Antibody Fv design against an Actinomycetota guanylate kinase

The target is guanylate kinase from Actinomycetota, an enzyme that uses ATP to convert GMP to GDP.

Target sequence: MGSSTAKPVFVITGTSGEGKSTLARRLVERMPELQLAVSATTRPQRPGEVDGRDYWFISEDEFDRRLGEDDFLEWVELPWGPGYRSGTLLSEIERIRGKGRAPLLEIETTGALAVHDRVPGAVTIFVTAPSREELEKRLRSRATENEGEIEERLDAAEQQLELESAFDHRIVNDDFERAFSELEEIVRGDLECAGTIPARDPSTR

Starting Fv: VH: EVQLVQSGAEVKKPGASVKVSCKASGYTFTRHDTHWVRQAPGQGLEWMGRINPKYGITNYAQKFQGRVTMTRDTSISTAYMELSRLRSDDTAVYYCARQGLTYWGQGTLVTVSS VL: QSVLTQPPSVSEAPRQRVTISCSGSSSNYEDIDMHWYQQLPGKAPKLLIYYDDKRAAGVSDRFSGSKSGTSASLAISGLQSEDEADYYCAAAIDDFLRTVFGGGTKLTVL

In silico complex, binder last:
């Protein structure tokens, strides 16, 4: 082969909550061409978390060593604590590519912006809530939240919508199965364009 | 040593604007969000918003949407918070804080009086 | 308006133990880490406890935190006059885009 074509990196970010993680896990279950990258973190492991599955739980010294070796694609300081850090190791990206798969990153919005800046050709996907009216309707129907909590969540959702313009694709998580089908089509299309999987016959749409 | 040094106290009339500065040192300014929190006399802490210094992306509390603007100048490691159309209940101490809210500026008293 | 509810004040005698509560009003706060700040008169807030139960550097082991469900507690043992302060719980919500403070609790050592 006359050229080396690295597998595309896919990034899923957006509104916090279980929808993003569930979408990402289901996608890798459906598409063996993808593999979910495991982030490294220096924060303490919580009960129920599994080292090597949920995170690579590493020491601050190990994080510093890898940072000095320029082995992070992206990293952030966590909001609270003595300066805990999380990030995506370049060696994790290369480990996945070495298996012939495309890395899938499910990471925080700040990290996703860093990947967008640093990795030409990375495909970035922002998962967002429905319109403000639609989100307000869903939140009020849950009946357990007071008006202040509802206003807070609506305000946060509006700020997330402003962020979405920085990313290649936007998916509205209005209905999980619909959102997943849209996500799958985006990822499959980009894999086909990159030559990672064969292009589909247009007649079988 | 991480430090956040804020501009000095201000007295304003209702309807005016105020712009408070926050100069960061001892850390990489573009790697950490800067938050703004205010405290009216005898009252609790009120989060106003944050800015990501590298990308300039902001999030504001709804109460201040339309009246607050947060900016930064990365060449001098300084964040700014501007509050417009001031009214007497905007009298407060305004703090900047680094992401994680572990390091705080000394506070800037803004007094709004007619 | 804070969505984290704290009692407005608590008091206790010297050398005794006091507990300050912080409650979220819905199940959404069950998975959110809670942090605690001490604010001495005329000073900026100081982090005491982060991620529910971890003490910040230099904070006395007389301070401890815990969380169960949507309710968090700050405990202070061996009360000293220097502990008179306002205490705030805080959380990041909505993918860390927002920070919420409790209304604050004034501690008096009698």
């Amino acid at each position: 082969m006359g050229s080396s074509t690295a597998k595309p990196v896919f990034v899923i970010t957006g509104t916090s909550g279980e929808g993003k993680s569930t979408l990402a896990r289901r996608l890798v279950e459906r598409m063996p061409e993808l593999q979910l990258a495991v982030s490294a973190t220096t924060r303490p492991q919580r009960p129920g978390e599994v080292d090597g599955r949920d995170y690579w739980f590493i020491s601050e010294d190990e994080f510093d060593r890898r940072l000095g070796e320029d082995d992070f694609l992206e990293w952030v300081e966590l909001p609270w604590g003595p300066g805990y850090r999380s990030g995506t190791l370049l060696s994790e990206i290369e480990r996945i590519r070495g298996k012939g798969r495309a890395p899938l990153l499910e990471i925080e919005t700040t990290g996703a912006l860093a990947v967008h800046d640093r990795v030409p050709g990375a495909v970035t996907i922002f998962v967002t809530a429905p319109s403000r009216e639609e989100l307000e309707k869903r939140l009020r129907s849950r009946a357990t939240e007071n008006e202040g909590e509802i206003e807070e969540r609506l305000d946060a959702a509006e700020q997330q919508l402003e962020l979405e313009s920085a990313f290649d694709h936007r998916i509205v998580n209005d209905d999980f199965e619909r959102a997943f089908s849209e996500l799958e089509e985006i990822v499959r299309g980009d894999l086909e364009c990159a030559g990672t999987i064969p292009a589909r016959d247009p007649s079988t749409r | 040593e991480v430090q956040l040094v804020q501009s000095g106290a201000e007295v304003k009339k209702p309807g005016a604007s105020v712009k408070v500065s926050c100069k960061a040192s001892g850390y990489t300014f573009t790697r950490h969000d800067t938050h703004w929190v205010r405290q009216a006399p005898g009252q609790g802490l009120e989060w106003m918003g944050r800015i990501n210094p590298k990308y300039g992306i902001t999030n504001y509390a709804q109460k201040f949407q339309g009246r607050v603007t947060m900016t930064r100048d990365t060449s001098i490691s300084t964040a700014y918070m501007e509050l417009s159309r001031l009214r007497s209940d905007d009298t407060a101490v305004y703090y900047c804080a680094r992401q994680g809210l572990t390091y705080w500026g000394q506070g800037t008293l803004v007094t709004v009086s007619s | 308006q804070s969505v984290l509810t704290q009692p407005p004040s608590v008091s206790e005698a010297p050398r005794q133990r006091v507990t300050i509560s912080c409650s979220g009003s819905s199940s959404n706060y069950e998975d959110i880490d809670m942090h605690w700040y001490q604010q001495l008169p005329g000073k900026a807030p100081k982090l005491l406890i982060y991620y529910d139960d971890k003490r910040a550097a230099g904070v006395s082991d007389r301070f401890s935190g815990s969380k169960s469900g949507t309710s968090a507690s700050l405990a202070i043992s061996g009360l000293q006059s220097e502990d008179e302060a306002d205490y705030y719980c805080a959380a990041a919500i909505d993918d860390f885009l927002r920070t919420v403070f409790g209304g604050g609790t004034k501690l008096t050592v009698l």

The site centres on a strand and the following loop, from W75 to Y84, which present acidic E77, nonpolar P79 and aromatic W80. The starting Fv also reaches helices around L113 and E152 to L163. Binder residues are labelled VH or VL, and unlabelled residues belong to the target. Numbering is sequential along each chain and follows no antibody scheme.

All structures and outcomes here are computed, with the interface of each model assessed and nothing measured. Each candidate is built on and compared with the template, the best design so far.

1. VH Q99G, in CDR-H3, has a positive predicted effect. The glutamine hydrogen-bonds to the E77 backbone and packs on P79, whereas glycine only grazes E77 and G83. The Fv shifts: VH R31 leaves W75 for a salt bridge with D64 and packing on L67, and the VH D33 backbone gains a hydrogen bond to E77. Some packing on L113 and L163 is lost. Removing the side chain probably lets the Fv settle into a more favorable position. This candidate becomes the template.

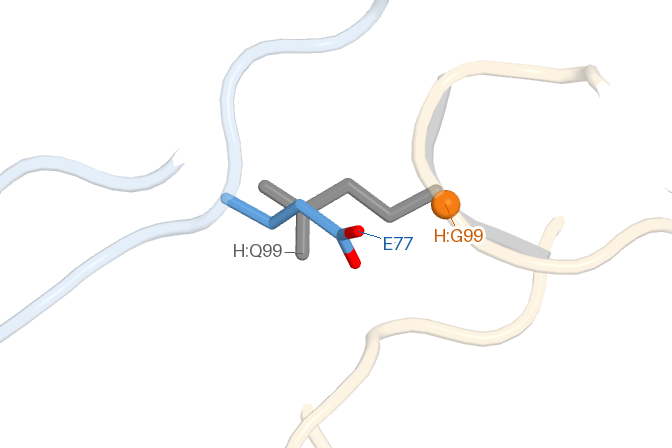
VH Q99G near E77, with the old binder laid onto the new pose, the old side chain in gray, the new residue in orange and the target in blue. Throughout, dashed lines are the polar contacts of just the one model drawn; the text goes by what most predictions agree on, which may be fewer bonds.

2. With VH R50K and VH G99S together, predicted affinity falls sharply. In CDR-H2, VH R50 forms a salt bridge with E108 and a hydrogen bond to T110. Lysine keeps the charge but holds no stable contact, perhaps because it lacks arginine's reach and multiple donors. Serine only brushes E77 and P79. The pose moves, and the new VH R31 and VH D33 contacts from candidate 1 disappear. Either edit could be responsible.

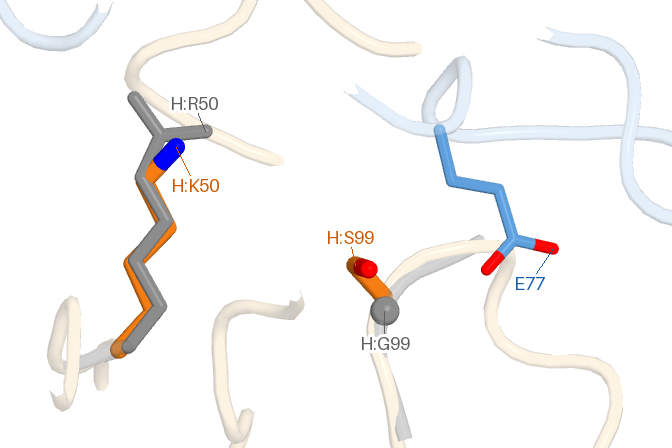
VH R50K and VH G99S with E77, the old binder laid onto the new pose.

3. The pair VH H32F and VH G99V is inferior by the score. In CDR-H1, phenylalanine still packs on E77 but cannot supply the histidine's hydrogen bond. Valine adds packing on P79, yet the Fv shifts and VH R31 returns to W75, giving up D64 and L67. Both the missing polar partner for E77 and the added bulk at VH 99 are plausible costs.

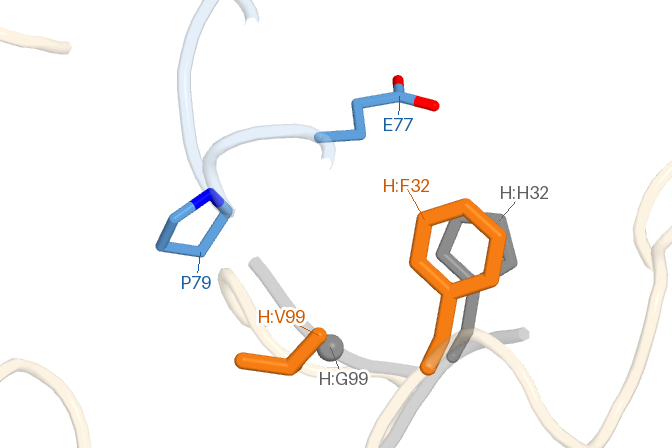
VH H32F and VH G99V with E77 and P79, the old binder laid onto the new pose.

4. VH R31K has a strongly negative predicted effect. This CDR-H1 arginine forms a salt bridge with D64, hydrogen-bonds to its backbone and packs on both D64 and L67. With lysine, the complex cannot be modelled reliably, so there are no new contacts to compare. Positive charge alone appears insufficient, and the broad, flat guanidinium group may be what allows these interactions at once.

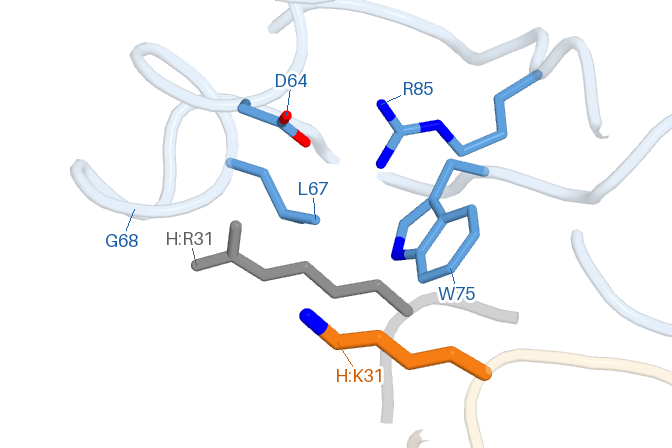
VH R31K with D64, L67, G68, W75 and R85.

5. Predicted affinity drops steeply with VH Y55D, in CDR-H2. The tyrosine rests against W75, A114 and R118, while the aspartate version has no dependable placement on the target. Although an acid could in principle pair with R118, this patch seems to need a large ring to cover its nonpolar surface.

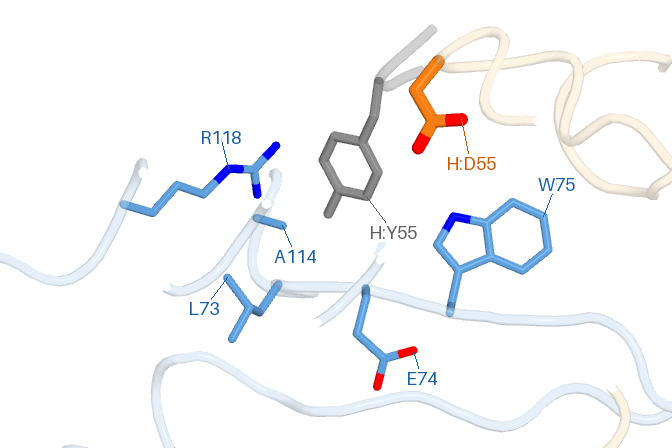
VH Y55D with L73, E74, W75, A114 and R118.

6. Combining VH G99F with VL Y50R gives a negative predicted effect. The framework tyrosine packs on G81 and P82. Its arginine replacement hydrogen-bonds to the backbone of W80 and P82 and packs on W80 and Y84, while the new phenylalanine scarcely meets P79 and W80. Despite the added bonds, the pose shifts and loses the same VH R31 and VH D33 contacts as in candidates 2 and 3. All three put a side chain at VH 99, which suggests a shared cause, though each carries a second edit.

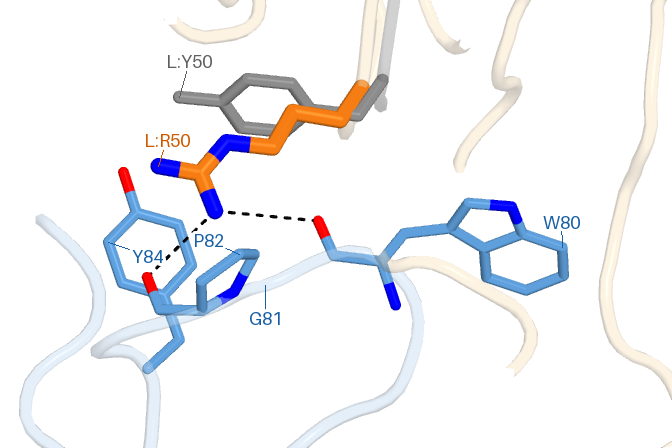
VL Y50R with W80, G81, P82 and Y84.

7. VH I57V, in CDR-H2, leaves the design inferior by the score. Isoleucine packs on T110, L113 and A114. Valine, one carbon smaller, keeps T110 and L113 but no longer reaches A114, so it probably covers this helix face less well. The salt bridges from VH R31 to D64 and from VL D95 to K20 also vanish, which the local change does not readily explain.

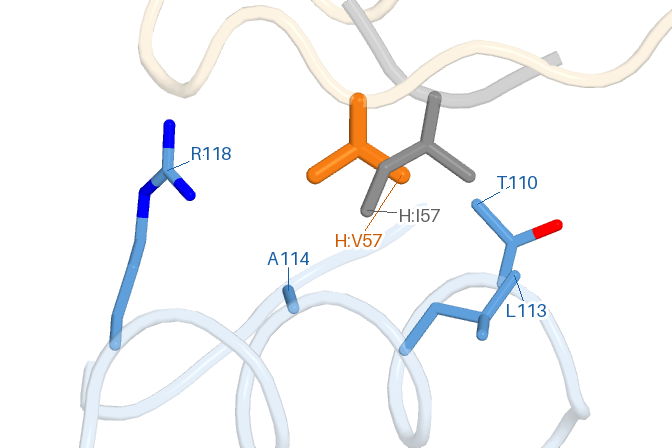
VH I57V with T110, L113, A114 and R118.

8. For VH G100I, in CDR-H3, the predicted effect is heavily negative. The glycine lies close along the target loop, lightly touching E77 through G81 and also G83. With isoleucine, no trustworthy binding position emerges. The glycine's slight contacts may reflect a space too tight for a branched side chain.

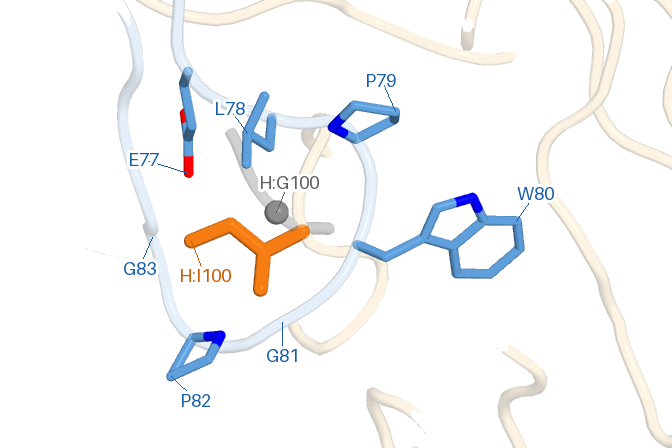
VH G100I with the target segment from E77 to G83.

9. VH G100L makes predicted affinity fall a long way. Leucine branches one carbon farther from the backbone than isoleucine, yet it too replaces glycine's close approach to the loop with an uncertain pose. The difficulty therefore seems to be bulk, or the loss of glycine's backbone freedom, more than the position of the branch.

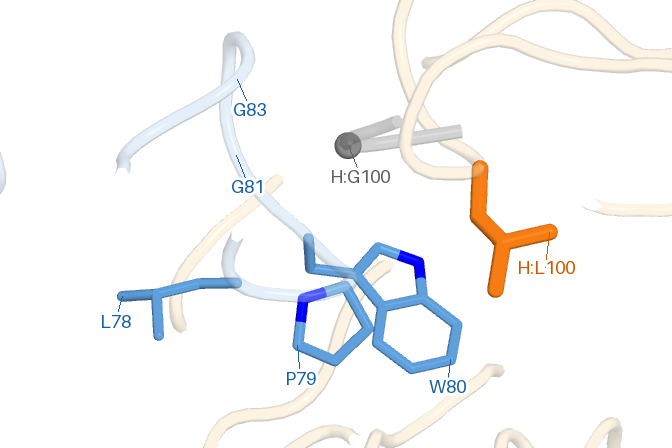
VH G100L with L78, P79, W80, G81 and G83, the variant laid onto the earlier design's pose.

10. With VH L101F and VL F96Q, predicted affinity rises. In CDR-H3, leucine packs on W80 alone, whereas phenylalanine covers both P79 and W80, a natural fit for an aromatic ring. In CDR-L3, VL F96 gives up its packing on P79 and E108, and the glutamine lies loosely near G14, T15, E108, T109 and L163. VL L97 gains packing on P79, while VH K54 loses a salt bridge with D70. The gain cannot be assigned to either edit alone, and both enter the template.

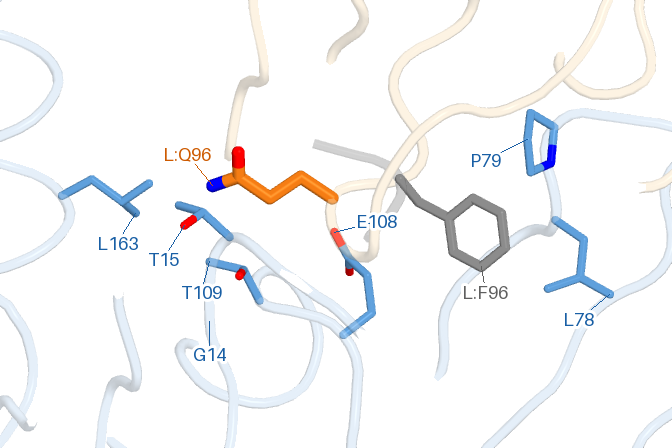
VL F96Q with G14, T15, L78, P79, E108, T109 and L163.

11. VH G100D with VL Q96N is far inferior by the score. In the current template, VH G100 makes a backbone-to-backbone hydrogen bond with P79. Aspartate loses it and only skims P79 and W80. The shorter amide at VL 96 lies near G14 to G17 and K20 without engaging them firmly. The Fv shifts and VH R31 releases D64 and L67, so the disruption extends well beyond the edited positions.

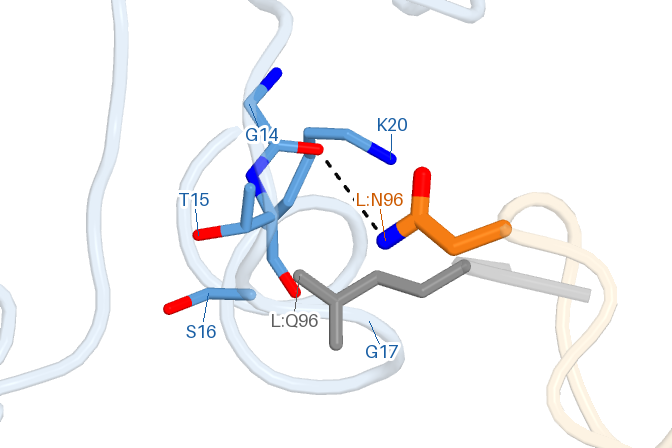
VL Q96N with G14, T15, S16, G17 and K20, the old binder laid onto the new pose.

12. The predicted effect of VL L97I, in CDR-L3, is negative. Leucine packs on L78, P79 and E108, while isoleucine retains only a faint contact with E108. The salt bridge from VH R50 to E108 and the packing of VL F101 on W80 are lost too. The two side chains are equal in size and similarly nonpolar, so shape is the likely reason.

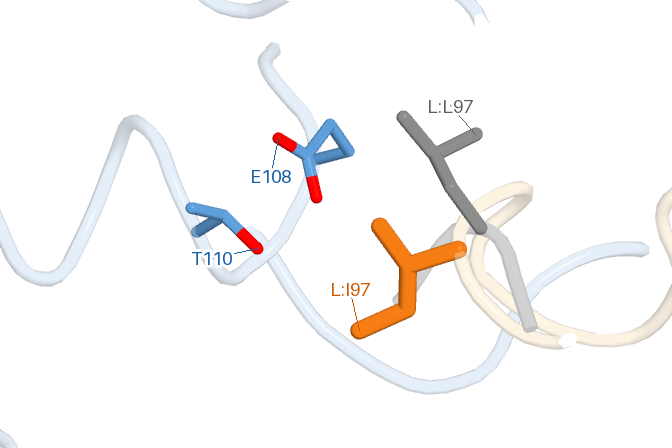
VL L97I with E108 and T110, the old binder laid onto the new pose.

13. VH G100D, this time alone, lowers predicted affinity. The backbone hydrogen bond moves from P79 to W80, and the new carboxylate sits close to E77, where like charges should repel. VH R31 also loses its packing on L67. The drop is smaller than in candidate 11, suggesting that VL Q96N adds to the cost there. Both nonpolar and acidic replacements fare worse than glycine here, consistent with limited room.

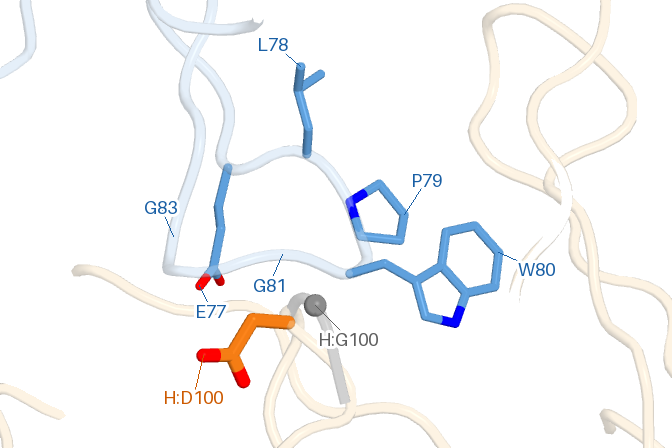
VH G100D with E77, L78, P79, W80, G81 and G83.

14. VH K54Y, in CDR-H2, is superior by the score. The lysine, which has already lost its D70 partner, hardly touches W75, whereas tyrosine packs against it. VH Y55 also regains W75 and VH I57 regains A114, although VH N52 leaves T110 and VH R67 loses a salt bridge with E152. A pair of aromatic rings probably covers the tryptophan better than a flexible, charged chain can. The edit joins the template.

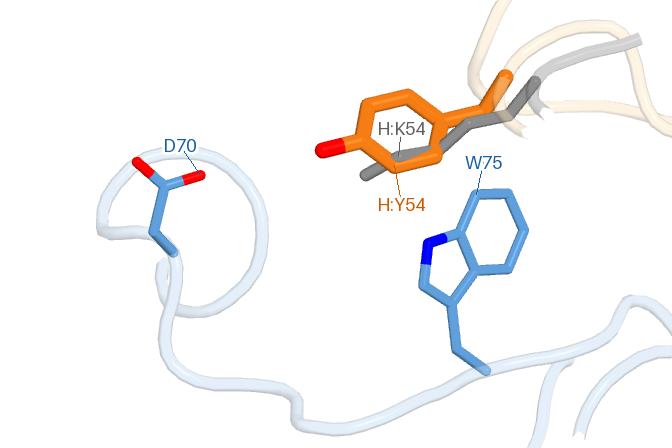
VH K54Y with D70 and W75.

15. Together, VH Y54F and VL Q96L leave predicted affinity about level. Phenylalanine packs on W75 as tyrosine does, suggesting that the ring matters more than the hydroxyl. VL Q96 now packs on T15 and T109 and hydrogen-bonds to T109, while leucine makes only glancing contact with T109. Elsewhere, VH N59 gains a hydrogen bond to T110 and VH I57 loses A114. The glutamine's bond looks dispensable, though opposing effects could be cancelling. The template is unchanged.

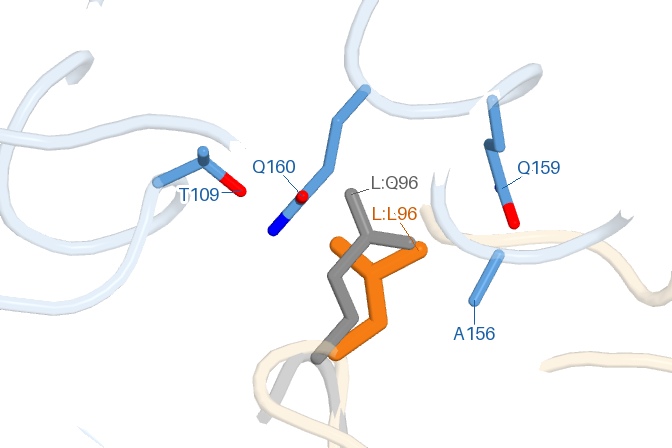
VL Q96L with T109, A156, Q159 and Q160, the old binder laid onto the new pose.

16. For VL A91S, in CDR-L3, the predicted effect is essentially neutral. Alanine and serine both lie at the margin of W80, and the added hydroxyl finds no partner on the target. The template keeps alanine.

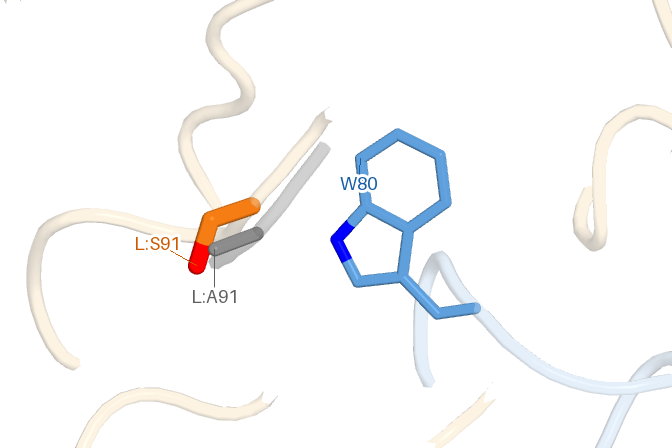
VL A91S with W80.

The best design overall is candidate 14, carrying VH K54Y, VH Q99G, VH L101F and VL F96Q. It is far superior to the starting Fv by the score, and its interface is modelled with confidence.

Final Fv: VH: EVQLVQSGAEVKKPGASVKVSCKASGYTFTRHDTHWVRQAPGQGLEWMGRINPYYGITNYAQKFQGRVTMTRDTSISTAYMELSRLRSDDTAVYYCARGGFTYWGQGTLVTVSS VL: QSVLTQPPSVSEAPRQRVTISCSGSSSNYEDIDMHWYQQLPGKAPKLLIYYDDKRAAGVSDRFSGSKSGTSASLAISGLQSEDEADYYCAAAIDDQLRTVFGGGTKLTVL

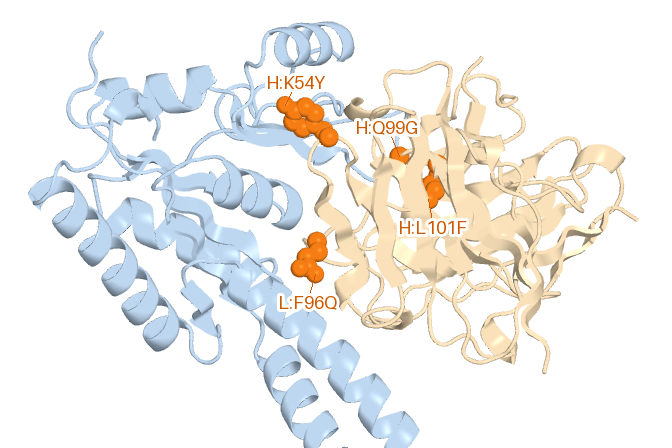
The whole final complex, with the target in pale blue, the binder in pale orange and side chains that differ from the start as orange spheres.

The predictions favor a binder that fits closely around P79 and W80. Glycines at VH 99 and VH 100 appear to give this loop room, while VH F101, VL L97 and VL H35 and Y37 pack around it. A second nonpolar patch, formed by W75 and the helix bearing L113 and A114, favors aromatic rings at VH 54 and VH 55 and isoleucine at VH 57.

Polar contacts frame these patches. Arginine at VH 31 against D64 has the clearest support. VH R50 against E108 and T110, and VH H32 against E77, also look worth keeping, although they are tested only in paired edits. VL D33 and VL D95 pair with R46 and K20 in the model but are untested. VL 91 tolerates serine, and VL 96 may accept leucine as well as glutamine.

The predictions argue against side chains at VH 99 or VH 100, additional negative charge beside E77, and a small acid in place of VH Y55. They also caution against seemingly conservative swaps, since lysine for VH R31, valine for VH I57 and isoleucine for VL L97 each lower predicted affinity.